The target is serine acetyltransferase from Bacillales.

Target sequence: MLTELRQDLRAAKGSALSTILANRGFHALLFYRISRMLWKRKIPLIPLVLTRFIQVLYSIDIDYRARIEGGCIIVHGCGLVIGKGAVVGRNAKLYHGVTLGASHGSKGGFPMLGDNVMVGCGAKLLGKITVGSNVMIGANAVVVENIPNDCTAIGIPAKVIRNKDKSNSTRGKFPNPAVL

Starting binder sequence: SKEELIEILKKRKEEVEKFLEEAGDKVQEYAGARDDITPEDDIMYARAFFKVSVAWKVIDIFDKLIEELEQ

Computed backbone of the complex, before any changes:
């Protein structure tokens, strides 16, 4: 818990004090990590109460049974939904309006994301899919299939584009959707 | 023939994709999808997550080989 929180704090681009006091994405992660720790220790009810508290305050719905590794950045955060079986690797960047959830008509399960994944605002990752590392998910993309390492997924339904170099996804001439 | 080699590689890639799915099932089992997950299950989670990472690297190798042969 403390290691992951320290990594979350370092990932945030403010001073430590401003992040602790004012960063709503960090607050949501803090309460999530406390809730998950308590749930793993079999403490009843409190994990749900803490999760509900953040949902009411920030409109951020992170299930305490989800697994989110350290260094996560939540940008804006409102409308973010992370379901109970979701797995998110290290150094993820998650924008507002993102859903990591189940889907109908398939084997039960939730998305599993590797390391260094960026999920653009409004994107929906649905069902039992495995996303590799160093992946970018475009704004409002609907992802229902696996995504290999070093790819970008865009559109509805999302199409997978292999990144040609490290800077391809960051070399865009326009700001990402979260910078409006 | 070249076409036969590509088909063999695609078939072997499918076997790795099945392994990826099985490893992903274990990641979900130990991550938090089960009601009875405990802190002591973290080792099993780490093993499963590592297997997923390896499977992706192997799939990338097959994809590169197939692309080279299709040129």
């Amino acid at each position: 818990m403390l290691t992951e929180l320290r990594q979350d704090l370092r990932a945030a681009k403010g001073s430590a004090l401003s992040t602790i006091l004012a960063n709503r994405g960090f607050h949501a992660l803090l309460f999530y990590r406390i809730s998950r720790m308590l749930w793993k220790r079999k403490i009843p009810l409190i994990p749900l109460v803490l999760t509900r508290f953040i949902q009411v305050l920030y409109s951020i719905d992170i299930d305490y049974r989800a697994r989110i590794e350290g260094g996560c950045i939540i940008v804006h955060g409102c409308g973010l939904v992370i379901g109970k079986g979701a797995v998110v690797g290290r150094n993820a960047k998650l924008y507002h309006g993102v859903t990591l959830g189940a889907s109908h008509g398939s084997k039960g399960g939730f998305p599993m994301l590797g390391d260094n994944v960026m999920v653009g605002c409004g994107a929906k990752l649905l069902g039992k899919i495995t996303v590799g590392s160093n992946v970018m998910i475009g704004a409002n993309a609907v992802v229902v299939e696996n995504i290999p390492n070093d790819c970008t997924a865009i559109g509805i339904p999302a199409k997978v584009i292999r990144n040609k170099d490290k800077s391809n996804s960051t070399r865009g001439k326009f700001p990402n959707p979260a910078v409006l | 023939s070249k076409e036969e080699l590509i088909e063999i590689l695609k078939k072997r890639k499918e076997e790795v994709e099945k392994f990826l799915e099985e490893a992903g099932d274990k990641v979900q089992e130990y991550a938090g999808a089960r009601d009875d997950i405990t802190p002591e299950d973290d080792i099993m989670y780490a093993r499963a997550f590592f297997k997923v990472s390896v499977a992706w690297k192997v799939i990338d190798i097959f994809d590169k080989l197939i692309e080279e042969l299709e040129q």

All structures and binding outcomes described here are computed predictions, not measurements.

Step 1 is D63W+E67D, on the binder's second helix, where both original residues form salt bridges with the target's R162. Once these substitutions are made, the binder is predicted to grip the target more tightly than the starting design does. W63 lies against the target's P148, C151 and R162, while D67 keeps its salt bridge. The indole plausibly adds buried surface while a neighbouring acid still pairs with the arginine, though the substitutions are not tested separately. This becomes the working design.

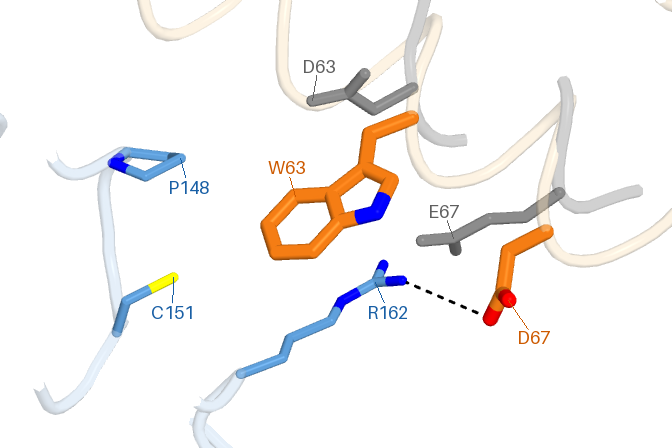
D63W+E67D beside target P148, C151 and R162, with old side chains gray, new ones orange and target residues blue. Only one of the repeated predictions is pictured each time, with dashes for its possible hydrogen bonds; the text follows the consensus of the predictions, so the two can differ.

Step 2 is A31G+A33E. The binder's A31, on the first helix, rests against the target's R67 and hydrogen-bonds through its backbone to R36; A33, in the following loop, skims R65, K84 and G85. When the pair is applied, predicted binding weakens. G31 keeps the hydrogen bond but leaves R67, and E33 finds no salt bridge. The acid may add polarity without return, but neither substitution can be singled out. Both are dropped.

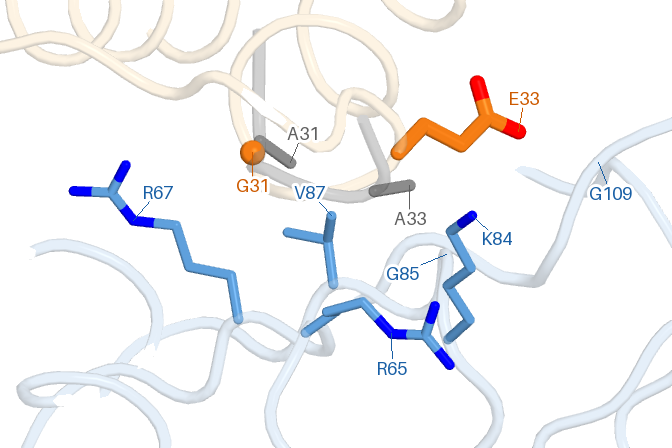
A31G+A33E near target R65, R67, K84 and G85.

Step 3 is A31P+V52I+W56D. A31 touches R36 and R67 as before. On the second helix, V52 meets the target's M112, and W56 covers T130, G132 and N146 through N149. This binder is expected to bind far less avidly than the working design, and it cannot be placed reliably. Aspartate would leave most of the tryptophan's patch uncovered, and proline could distort the first helix. None of these is kept.

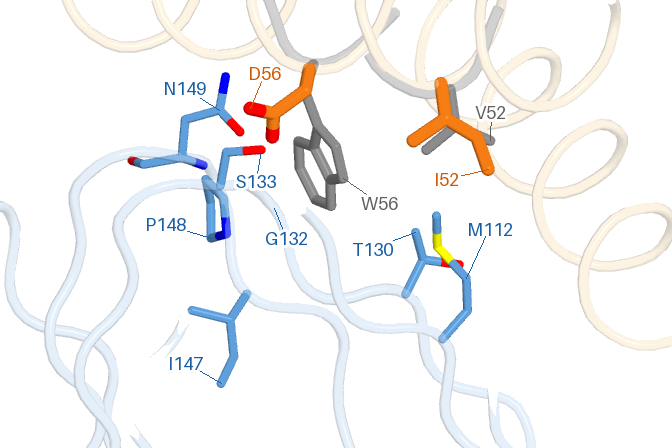
W56D and V52I, laid onto the earlier pose, near target M112, T130 and P148.

Step 4 is L20Q+W56Y. The binder's L20, on the first helix, only grazes the target's T130 and N146, at the edge of the patch under W56. The predicted outcome, against the working design, is a large loss, again with no dependable placement. Since L20 touches so little, the likelier cause is that tyrosine cannot fill the space an indole does. The working design stands.

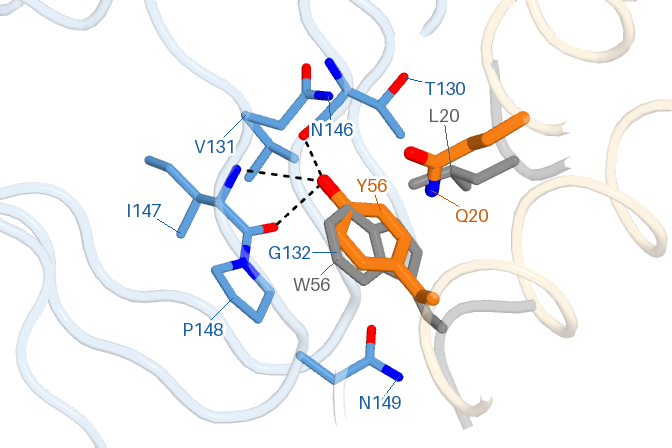
W56Y+L20Q near target T130, G132, N146 and P148.

Step 5 is E21M+G32R+F49Y. The binder's E21 has only faint contact here with the target's K128, and loop residue G32 with R36, W39 and R65. F49, on the second helix, sits against V87, G89, M112 and G114. With these substitutions, the modelled grip is much looser. M21 leans on K128, and Y49 keeps M112 and hydrogen-bonds to D115, but R32 approaches the positively charged K84. The binder's I37 also loses W39, and its D42 loses K40. Charge repulsion may unsettle the loop, and tyrosine may fit poorly. The set is discarded.

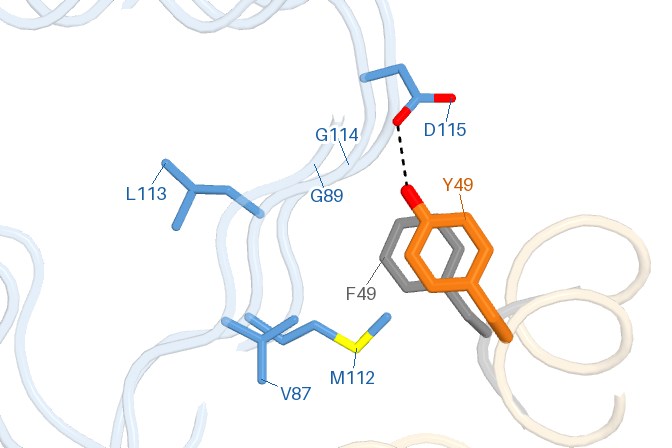
F49Y among target V87, G89, M112 and D115.

Step 6 is Q28R+F49R+W63E. The binder's Q28, on the first helix, hydrogen-bonds to the backbone of the target's F110; F49 covers the patch around V87 and M112, and W63 rests on P148, C151 and R162. When these are applied, binding is predicted to strengthen. R28 hydrogen-bonds to T130 and the backbones of F110 and I129, and lies along M112 and K128. R49 forms a salt bridge with D115, and E63 with R162. The arginines' reach probably finds polar partners that shorter residues miss, though the credit is shared. This is the new working design.

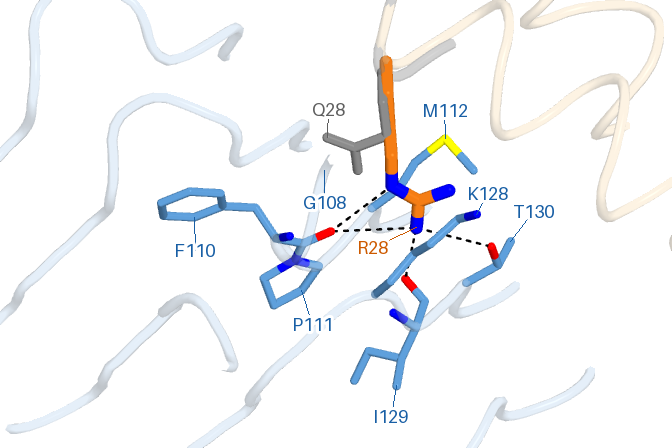
Q28R beside target F110, M112, K128, I129 and T130.

Step 7 is L20S+R28G+D42W. The binder's L20 brushes T130, R28 holds the hydrogen bonds just described, and D42, early in the second helix, pairs with the target's K40 and R67. This variant should bind far less avidly than the working design, by prediction, and has no trustworthy pose. Glycine cannot make the arginine's side-chain bonds, and tryptophan puts bulk where an acid met positive charge; either could be enough. Nothing carries forward.

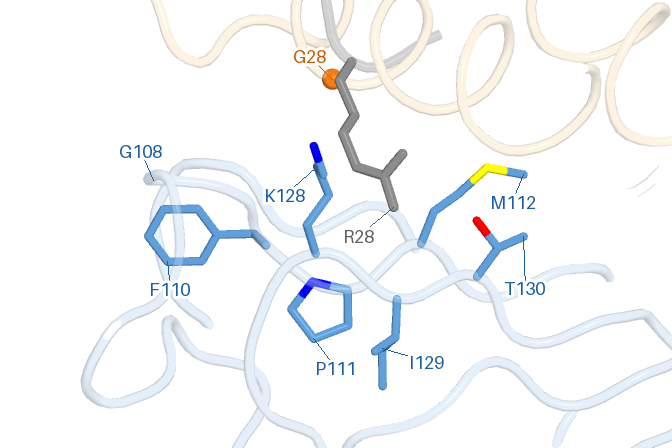
R28G near target F110, M112, I129 and T130.

Step 8 is L20F+V27Q+R34A. On the binder's first helix, L20 skims T130 and V27 nestles against V87 and M112; loop residue R34 grazes W39. The computed result is a large loss. F20 gains packing on T130 and A34 still grazes W39, but Q27 keeps only M112, which the binder's V52 no longer reaches. A polar amide probably suits this hydrophobic spot poorly. The working design is unchanged.

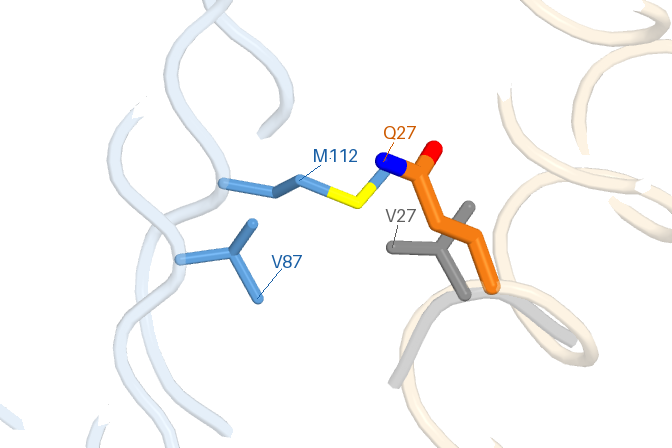
V27Q beside target V87 and M112.

Step 9 is R49N+W56H+E63Q, all on the second helix. R49 pairs with the target's D115 and E63 with R162, while W56 spans T130, G132 and I147 through N149. Once these are made, the binder is expected to hold the target far more loosely, and its position becomes uncertain. The amides cannot form salt bridges and histidine offers less surface than tryptophan, so the damage may have several sources. All are dropped.

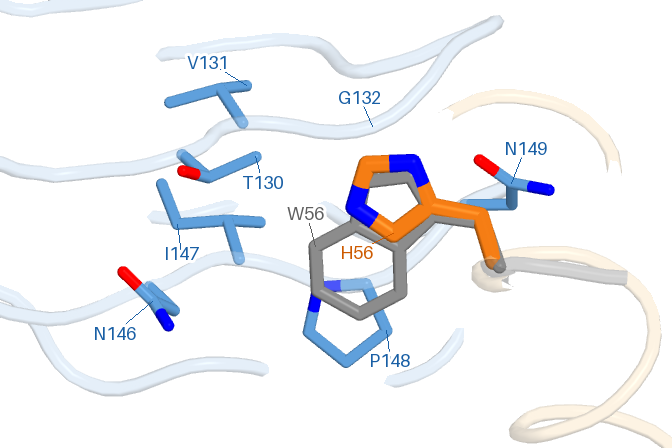
W56H, laid onto the earlier pose, near target T130, G132 and P148.

Step 10 is D35N+R49Q. The binder's D35, in the loop, hydrogen-bonds through its backbone to the target's K42, and R49 pairs with D115. With this pair, predicted binding weakens sharply and no convincing pose emerges. Asparagine could keep a backbone bond, so suspicion falls more on Q49, which offers neither arginine's charge nor phenylalanine's hydrophobic face. Losing an acid from a loop surrounded by basic target residues may also matter. Neither is kept.

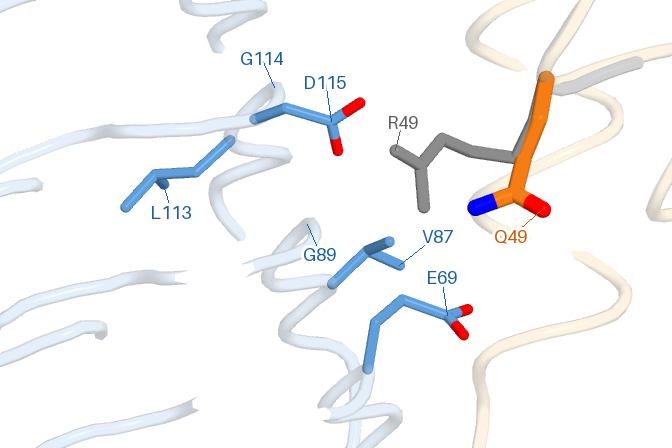
R49Q, laid onto the earlier pose, near target E69, L113 and D115.

Step 11 is R28S+I37L+E63K. The binder's R28 bonds to F110, I129 and T130, loop residue I37 rests on W39 and K40, and E63 pairs with R162. The variant is modelled to bind less avidly than the working design. S28 just reaches M112, L37 only grazes W39, and K63 finds no lasting partner. Serine is probably too short, and lysine a poor neighbour for R162. The set is rejected.

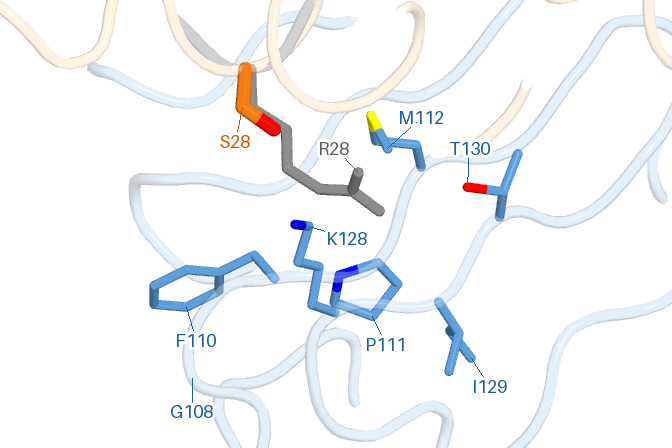
R28S near target F110, M112, I129 and T130.

Step 12 is D25S+R49Y+K64R. The binder's D25, on the first helix, forms a salt bridge with K128, R49 forms one with D115, and K64, on the second helix, is marginally in touch with R162. The predicted outcome is a large loss, with the binder's placement in doubt. Removing the charge pairs is a plausible cause, and tyrosine at 49 also featured in the loss at step 5. The working design stays.

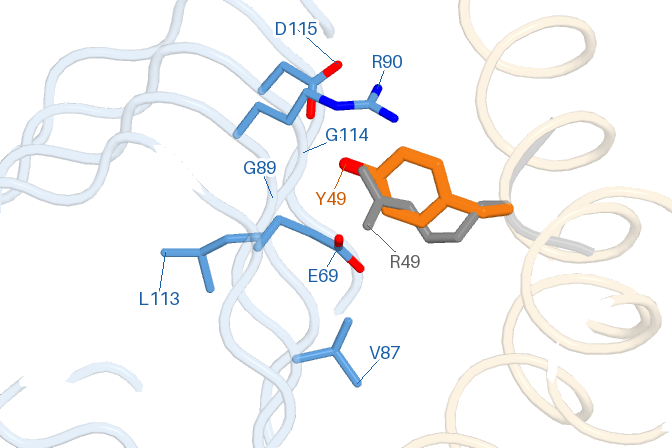
R49Y, laid onto the earlier pose, near target E69, V87 and D115.

Step 13 is R28K+G32W+A33W. The binder's R28 bonds to F110, I129 and T130, while G32 and A33 lightly touch the surface around W39 and R65. After these substitutions, the expected grip is far looser, and no reliable complex forms. Lysine keeps the charge but lacks arginine's spread of hydrogen-bond donors, and adjacent tryptophans may crowd the loop. None is retained.

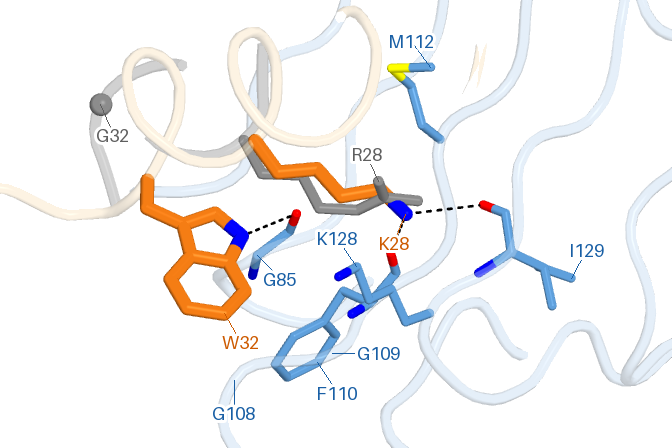
R28K and G32W near target G85, F110, M112 and I129.

Step 14 is L20Q+A31G+E63W. The binder's L20 grazes T130, A31 touches R36 and R67, and E63 pairs with R162. When these are applied, binding is predicted to strengthen. Q20 still only grazes T130, G31 keeps its backbone bond to R36, and W63 lies against R162. Elsewhere, the binder's D35 and D60 gain salt bridges with K84 and R162, and R49 bonds to the L113 backbone, while R28 loses T130 and D67 loses R162. The contacts do not reveal which substitution helps. However, L20Q and A31G are tolerable here, which points toward W56Y and A33E as the earlier liabilities. This becomes the working design.

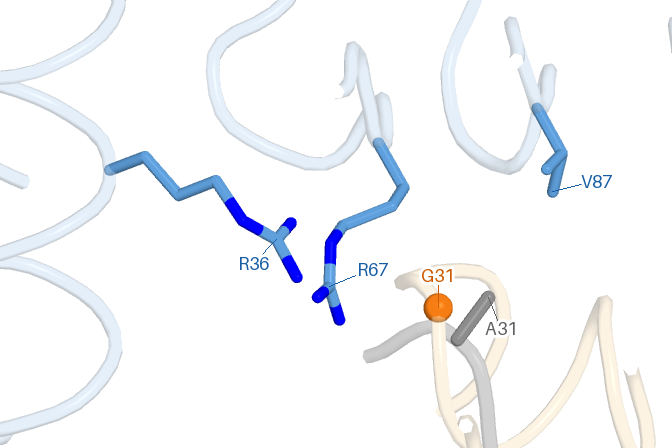
A31G beside target R36, R67 and V87.

Step 15 is V27A+R28K+W56Q. The binder's V27 sits on V87 and M112, R28 bonds to the F110 and I129 backbones, and W56 covers T130 through G132 and I147 through N149. This variant is expected to bind far less avidly than the working design. It shifts to a different pose, with A27 and K28 near the target's L180 and Q56 lacking a stable contact. Shrinking these anchors together probably leaves too little to hold the original arrangement. The substitutions are discarded.

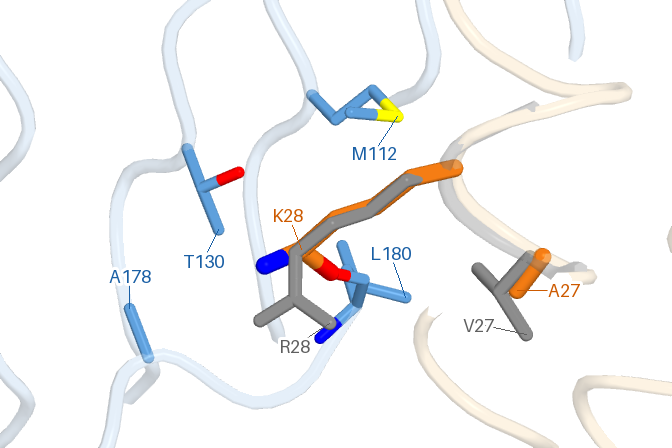
R28K and V27A near target M112, T130 and L180, with the old binder laid onto the new pose.

The best design is that of step 14, which differs from the start by L20Q+Q28R+A31G+F49R+D63W+E67D. It is predicted to bind far better than the start, with a confidently modelled interface.

Final binder sequence: SKEELIEILKKRKEEVEKFQEEAGDKVREYGGARDDITPEDDIMYARARFKVSVAWKVIDIFWKLIDELEQ

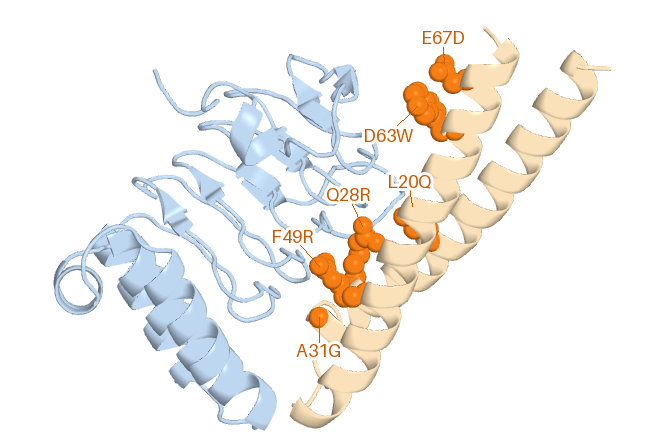
The final complex, with the target pale blue, the binder pale orange and side chains that differ from the start as orange spheres.

The predictions favor a binder with tryptophan at 56 covering the target's T130 to G132 and I147 to N149, and valines at 27 and 52 against M112. They favor arginine at 28 to reach the F110 and I129 backbones, and arginine at 49 to pair with E69 and D115. Binder acids meet the surrounding positive charges: E21 and D25 at K128, D35 at R65 and K84, D42 at K40 and R67, and D60 at R162. Position 63 accepts either tryptophan or an acid beside R162.

Because substitutions came in groups, the cautions are inferences. The predictions argue against smaller residues at 56, replacing arginine at 28 even with lysine, amides or tyrosine at 49, glutamine or alanine at 27, lysine at 63, and bulky or charged residues at loop positions 32 and 33.